Tuning a nanobody against a GCN5-like N-acetyltransferase

The target is a GCN5-like N-acetyltransferase from Lactobacillales, part of an enzyme family that transfers acetyl groups from acetyl-CoA.

Target sequence: MQLKVNATNWQRSAAFAVRMQVFVRERGLALQDEFDDQDNDGTIYAVIYHNDEPVATGRFKQLDATTMRPGRIATLASQRGNGLGAKIIIALEQVGRQHGCTQSVIHSELTAQGFYAKLGYQPSGEPFSEDGVPCILLTKQLTPVID

The binder is a 126-residue nanobody, numbered sequentially along its chain.

Starting sequence: QVQLQESGGGLVQAGGSLRLSCAASGNISSIDGFGWYRQAPGKERELVASISSLDLTYYADSVKGRFTISRDNAKNTVYLQMNSLKPEDTAVYYCAAGVADDAADGDVSGRYIRYWGQGTQVTVSS

The predicted pose of the binder on its target:
Amino acid sequence: MQLKVNATNWQRSAAFAVRMQVFVRERGLALQDEFDDQDNDGTIYAVIYHNDEPVATGRFKQLDATTMRPGRIATLASQRGNGLGAKIIIALEQVGRQHGCTQSVIHSELTAQGFYAKLGYQPSGEPFSEDGVPCILLTKQLTPVID
Amino acid sequence: QVQLQESGGGLVQAGGSLRLSCAASGNISSIDGFGWYRQAPGKERELVASISSLDLTYYADSVKGRFTISRDNAKNTVYLQMNSLKPEDTAVYYCAAGVADDAADGDVSGRYIRYWGQGTQVTVSS
Repeated sequence: MQLKVNATNWQRSAAFAVRMQVFVRERGLALQDEFDDQDNDGTIYAVIYHNDEPVATGRFKQLDATTMRPGRIATLASQRGNGLGAKIIIALEQVGRQHGCTQSVIHSELTAQGFYAKLGYQPSGEPFSEDGVPCILLTKQLTPVID
Repeated sequence: QVQLQESGGGLVQAGGSLRLSCAASGNISSIDGFGWYRQAPGKERELVASISSLDLTYYADSVKGRFTISRDNAKNTVYLQMNSLKPEDTAVYYCAAGVADDAADGDVSGRYIRYWGQGTQVTVSS
């Protein structure tokens, strides 16, 4: 498997293919809710390829000079259970470090907290409900000197 | 594959208590958290309580202070202790489980729940 991180049109098309399958087809999200204004010409995507086919992706977003928010993390059903989501998040954190970020923030469903905790994310604040879904804000401090 | 089986429902007088159990079996190492949902006649299914694999909990305002979610990792079981029951708590209660490797952006989608139980009826008489 090969992980690539860039903002080319080709990379964006690959990320969208995975997100279409996972979020739209499997999870039933409306197209206009899944694909938003953060998907623009400068957006950086991480994508894992298997035999030249995209199988996992994530989107980089910078909230301010020091804070990133990885999002749109998705892995095709056939490739789940192989730690690809973790590899995607680690790659996006490295993009954040390169952009001067010292903190990563994830707006997580509560039932996914354990996954992010293994990656060093800690809860920030109390759990809350968003659209009937239990959520928790998770944060991780990024070390700016390594890599 | 994961299977969820609820038990402990039944008929109870207002002010009484029930304890629901949800036993998980199958590929349970993939489960990252549990929730309890309920659906009353003529209403949509609603979130009641949720617990992460690290025991962080959420409660709906309508049950806060009366209901307690907990888990027993040795038995792969999650519980909902329901105290001070009201007729408004009458519903089918569903156990739900989320899977970590389906990591998703928490902005809008929120569908980490991968498995549902069949439900158990709770009826609270006035």

The site on the target spans helices, strands and loops. It offers aromatic side chains (F23, F115, Y116), positive charges (R69, R72), an acidic E109 and a glycine-rich stretch from G81 to G85.

All structures and binding outcomes here come from computation, and none is measured. Each step edits the parent sequence, meaning the best design so far, and only improvements carry forward.

Step 1. What does Y58R do in CDR2? Result: The predicted effect is strongly negative. The tyrosine lies against target P127, F128, S129 and P134, a patch that probably suits a ring better than a flexible, charged chain. The variant cannot be placed reliably.

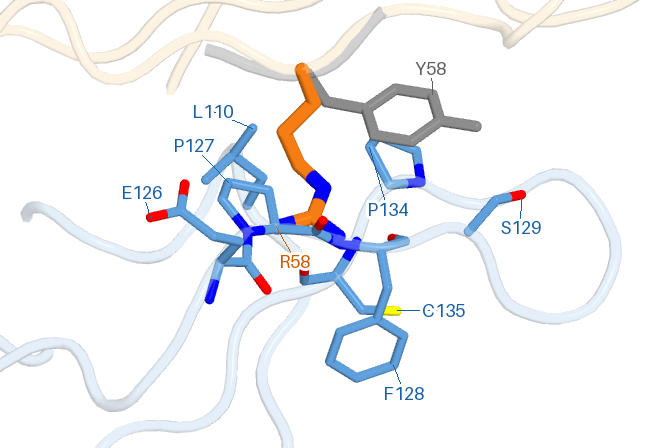
Y58R overlaid on the parent pose, with the old side chain gray, the new one orange, and target residues including P127, F128 and P134 blue. In every panel, a dashed line is a polar contact in that particular model; the text goes by what most predictions agree on, which may be fewer bonds.

Step 2. How does D107M fare in CDR3? Result: Predicted binding is about the same. Aspartate forms salt bridges with target R69 and R72, whereas methionine only grazes target H107. The contacts do not explain why this loss is tolerated.

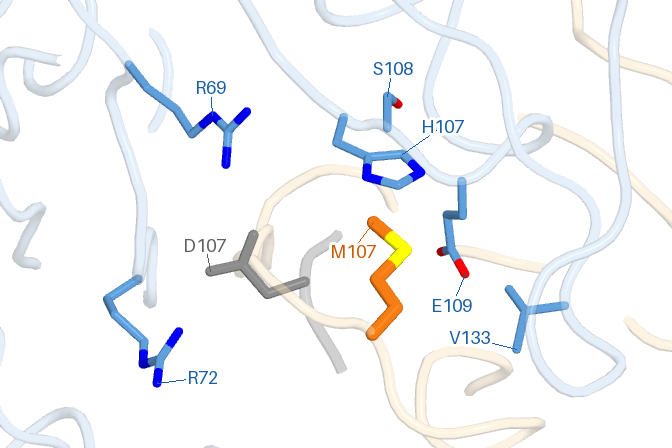
D107M with target R69, R72 and H107.

Step 3. What if G33L, L54I, L56K and D101S come together? Result: The variant is predicted to bind much more weakly. In the parent sequence, G33 skims target T111, L54 meets target Q113, L56 lies against target L110 and I136, and D101 hydrogen-bonds to target G81. Lysine may suit those greasy neighbours poorly, but no dependable pose emerges and no edit is isolated.

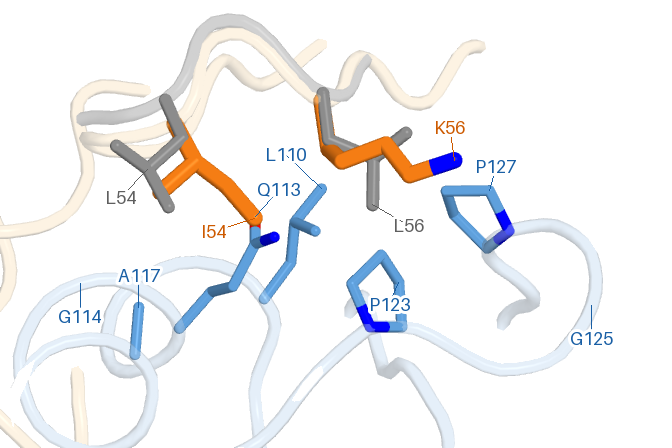
L56K and L54I overlaid on the parent pose, with target L110, Q113 and P127.

Step 4. What happens with R111L in CDR3? Result: The predicted effect is neutral. Arginine uses its backbone to hydrogen-bond with target E109. Leucine's backbone bonds to target R27 instead, and its side chain meets target F23, plausibly an even trade.

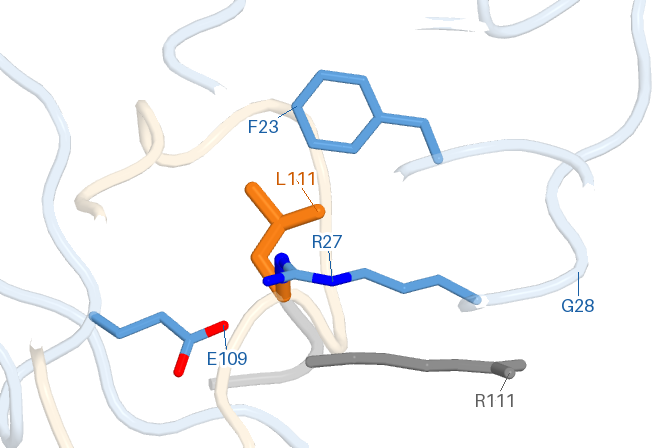
R111L with target F23, R27 and E109.

Step 5. What does G106P do in CDR3? Result: This design is predicted to bind more tightly. Glycine's backbone hydrogen bond with target H107 gives way to a proline resting on target I106 and H107. Added packing or a stiffer loop may help, though neighbouring contacts also rearrange. G106P joins the parent sequence.

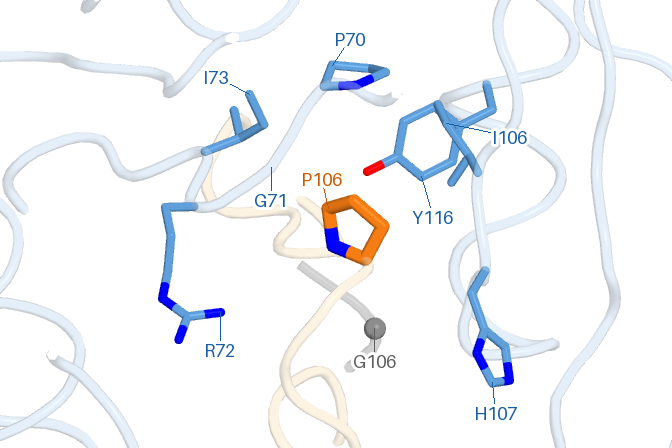
G106P with target I106, H107 and Y116.

Step 6. How do Y58W, D105P and G110N fare together? Result: The predicted effect is strongly negative. Beforehand, Y58 covers the patch around target P134, D105 forms a salt bridge and hydrogen bond with target R72, and G110's backbone bonds to target E109. The variant has no trustworthy pose. Proline cannot keep the salt bridge, but any of the edits could contribute.

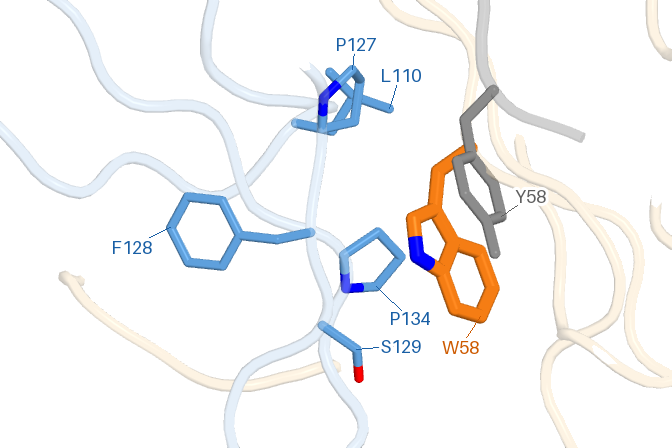
Y58W with target P127, F128 and P134.

Step 7. What about R111G? Result: The variant is predicted to bind more weakly. Glycine keeps the backbone hydrogen bonds to target R27 and E109 but loses arginine's contact with target L29. Since leucine is tolerated in step 4, some side-chain bulk or backbone restraint seems useful here.

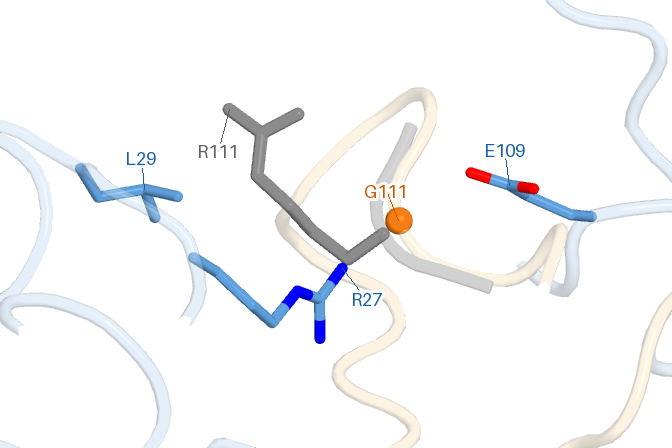
R111G with target R27, L29 and E109.

Step 8. What follows from D102R in CDR3? Result: Predicted binding is far weaker. The aspartate hydrogen-bonds to the backbone of target G81, G83, L84 and G85. Backbone NH groups in such loops often cradle an anion, so a long, positive arginine probably fits badly. Its placement is uncertain.

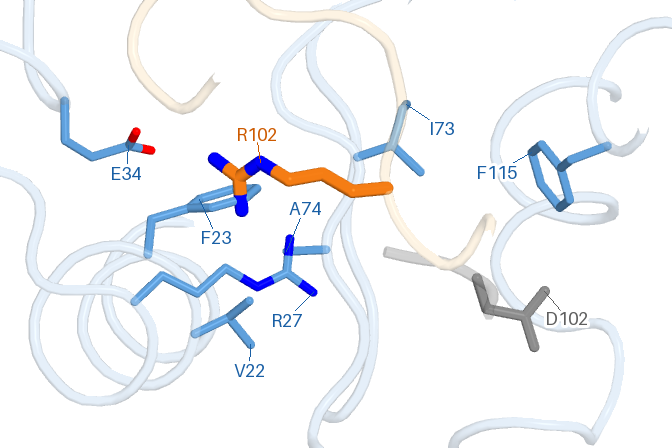
D102R overlaid on the parent pose, with target F23, R27 and I73.

Step 9. What do A100L, A103M and D105M do together? Result: The predicted effect is large and negative. L100 keeps alanine's contacts with target A112 and F115, while M103 reaches target R80. M105 gives up the salt bridge with target R72 to lie against target I73 and Y116, and binder A104 loses its hold on target Y116. The added bulk may unseat the loop.

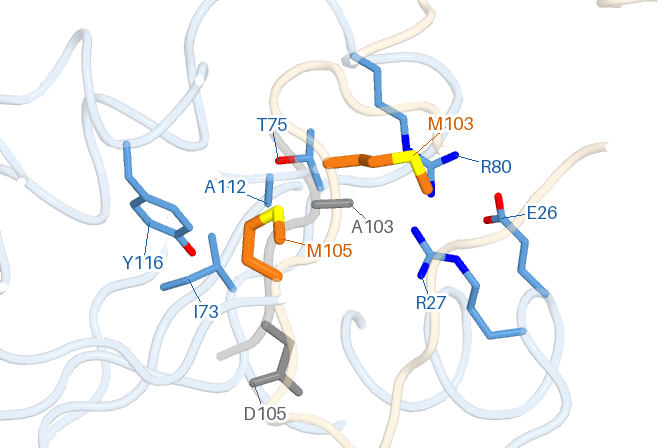
D105M and A103M with target I73, R80 and Y116.

Step 10. What do F34M, G98I and A104M do together? Result: The predicted effect is positive. M104 keeps alanine's backbone bond with target I73 and its contacts with target F115 and Y116, and adds packing against target I73, G85 and I89. M34 in CDR1 has no lasting contact, and I98 only brushes target E109 and T111. Filling a hydrophobic pocket is a plausible cause, but the pose also shifts and no edit is tested alone. All three carry forward.

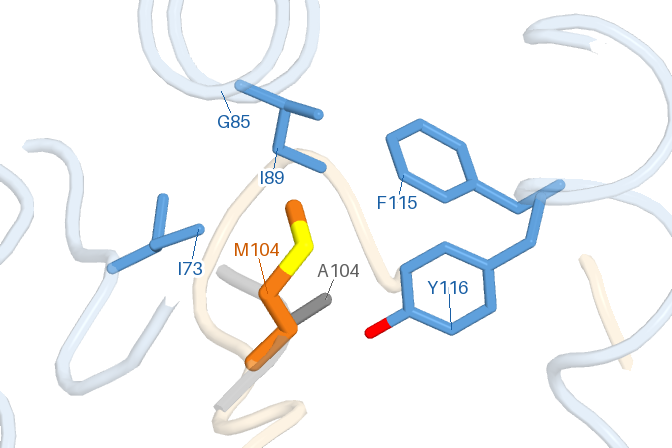
A104M with target I73, G85, I89, F115 and Y116.

Step 11. How about I51F, A103S and R111Y? Result: The variant is predicted to bind much more weakly. I51 and A103 make only glancing contacts, but R111 now lies along target F23, L29 and R72 and forms a salt bridge with target E34. Losing that charge pair may matter, although the variant yields no reliable pose to check.

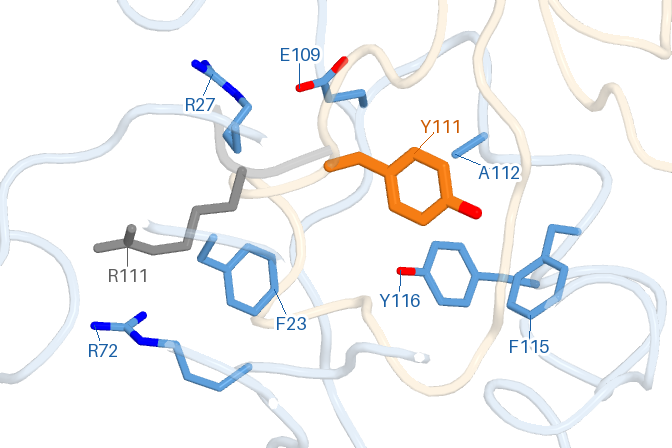
R111Y overlaid on the parent pose, with target F23, R27 and R72.

Step 12. What comes of S53T, L56Q and D101F? Result: The predicted effect is sharply negative. S53 and L56 touch the target lightly, while D101 hydrogen-bonds to the target backbone from G83 through A86. A phenyl ring cannot replace those bonds, which makes D101F a suspect. The new contacts are uncertain.

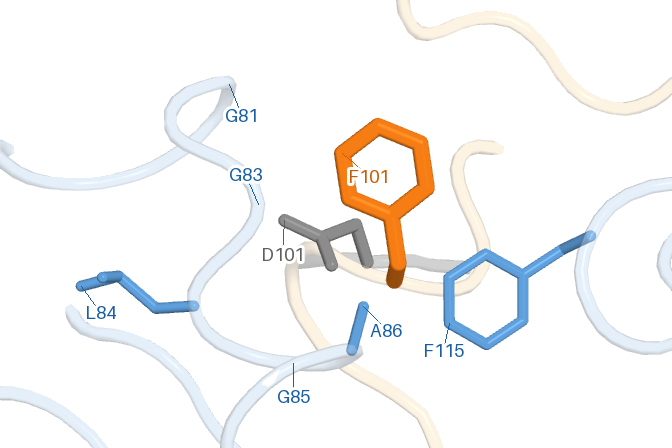
D101F with target G83, L84, G85 and A86.

Step 13. What if P106R, D107V and I113L are combined? Result: Predicted binding weakens greatly. In the parent sequence, P106 nestles among target P70, I73 and Y116, D107 pairs with target R59, K61 and R69, and I113 rests on target E26 and R27. No convincing pose remains. Removing an acid and adding an arginine near that positive cluster probably spoils the charge match.

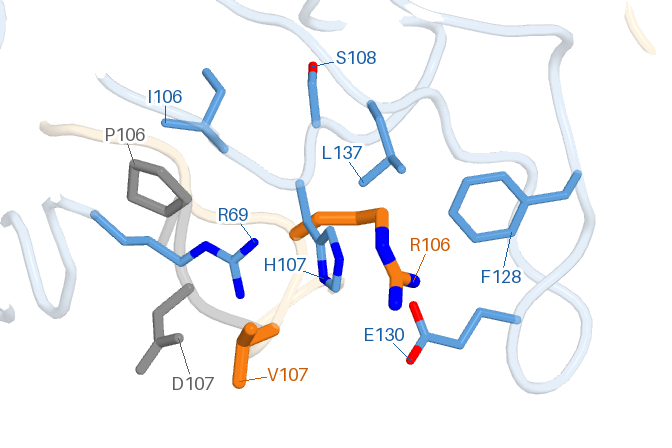
P106R and D107V overlaid on the parent pose, with target R69, I106 and H107.

Step 14. How do D32F, D107Y and S109T fare? Result: This design is predicted to bind far more weakly. D32 is peripheral, S109 hydrogen-bonds to target E130, and D107 holds the salt bridges just described. The variant cannot be positioned with confidence. Loss of that acid is again a candidate, but given step 2, its value would have to depend on the surrounding design.

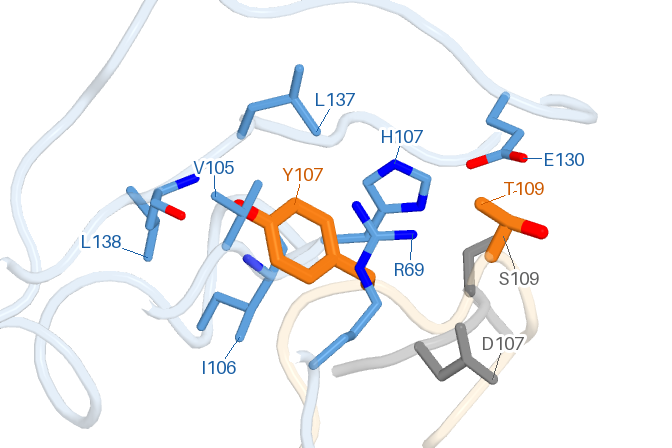
D107Y and S109T overlaid on the parent pose, with target R69, H107 and E130.

Step 15. What happens with D55G, A103V, P106G and R114Y? Result: The variant is predicted to bind more tightly. V103 settles against target V22 and F23, which alanine only skims. Y114 gives up a salt bridge with target E109 but hydrogen-bonds to target E109 and T111, and removes a positive charge near target R27. G106 loses proline's packing yet pairs with the backbone of target P70 as well as H107. Binder position 55 has no stable contact either way. The credit cannot be divided, and all four edits enter the parent sequence.

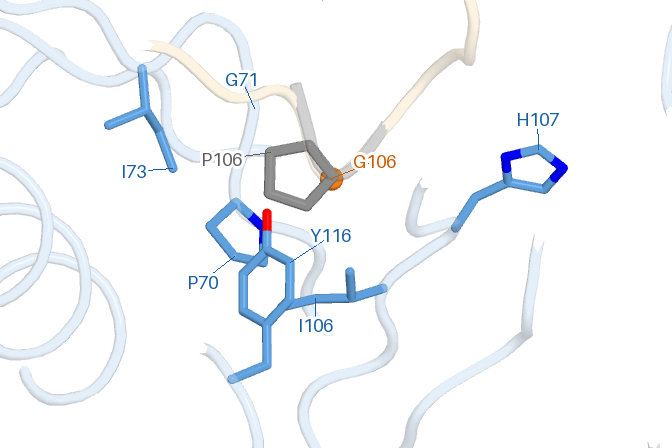
P106G with target P70, I106 and H107.

Step 16. What does G106S do? Result: The predicted effect is strongly negative. Serine keeps the backbone pairing with target H107, replaces the one with target P70 by a side-chain hydrogen bond, and touches target P70 and I106. Binder M104 loses contact with target G85. These changes hardly explain so large a drop. Proline fits in step 5, so loop shape or polarity may matter more than size.

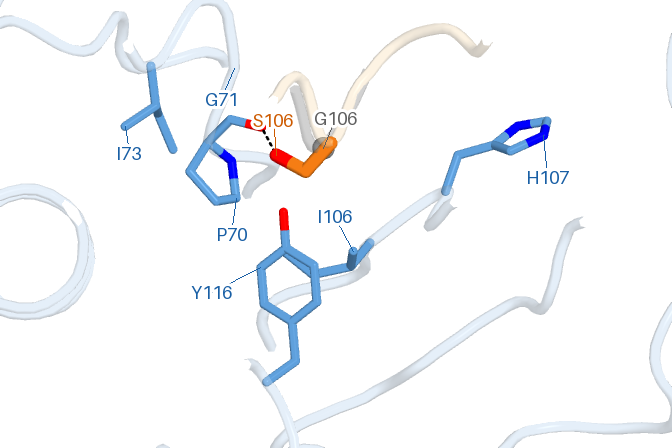
G106S with target P70, I106 and H107.

Step 17. What about Y114Q? Result: The design is predicted to bind much more weakly. Tyrosine hydrogen-bonds to target E109 and T111 and leans on the latter, whereas glutamine makes no persistent contact. The rigid ring probably provides packing while holding its hydroxyl in place.

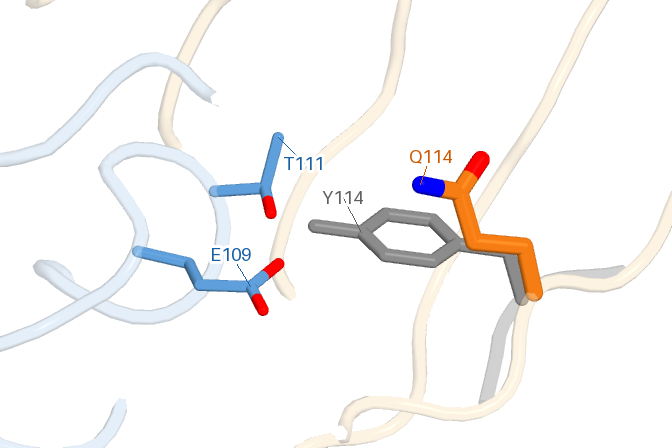
Y114Q with target E109 and T111.

Step 18. How does R111L fare in the current parent sequence? Result: Its predicted effect is now strongly negative. Arginine lies against target F23, L29 and R72, hydrogen-bonds to the backbone of target D33 and pairs with target E34. Leucine merely grazes target R27. The same edit is neutral in step 4, probably because the arginine side chain lacks this network there.

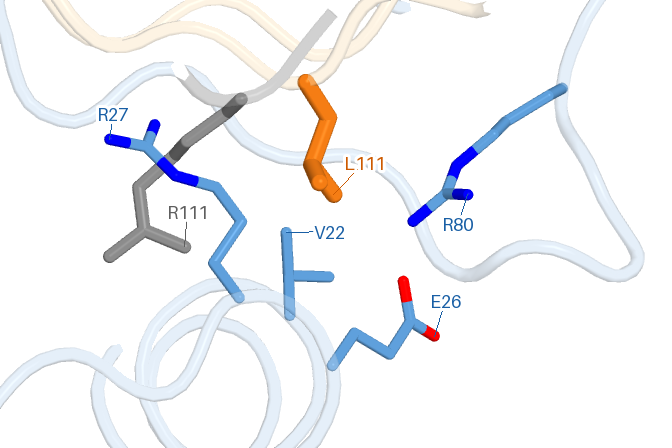
R111L with target V22, E26 and R27, the parent binder overlaid on the new pose.

The best design is the one from step 15. It differs from the start by F34M, D55G, G98I, A103V, A104M and R114Y, and is predicted to bind much more tightly, with a confidently modelled interface.

Final sequence: QVQLQESGGGLVQAGGSLRLSCAASGNISSIDGMGWYRQAPGKERELVASISSLGLTYYADSVKGRFTISRDNAKNTVYLQMNSLKPEDTAVYYCAAIVADDVMDGDVSGRYIYYWGQGTQVTVSS

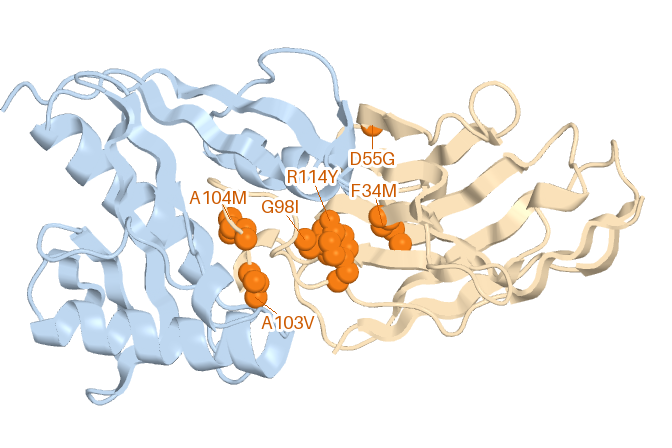
The final complex, with the target pale blue, the binder pale orange and side chains that differ from the start as orange spheres.

For this target, the predictions favor an interface carried by CDR3, with acids that meet specific partners. Binder D101 and D102 engage the backbone of the target's glycine-rich stretch, D105 pairs with target R72, and D107 faces target R59, K61 and R69. Hydrophobic side chains sit between them, V103 on target V22 and F23 and M104 among target I73, I89, F115 and Y116, though both arrive only in combined edits.

The models also favor glycine or proline at binder position 106, an arginine at 111 that reaches target E34, and a tyrosine at 114 for target E109 and T111. In CDR2, Y58 covers the patch around target P127 and P134. They disfavor arginine at binder positions 58 and 102, serine at 106, glutamine at 114 and, less certainly, removal of the CDR3 acids. Shortening R111 is especially costly in the predictions once its side chain is engaged, so an edit tolerated in one pose needs testing again in another.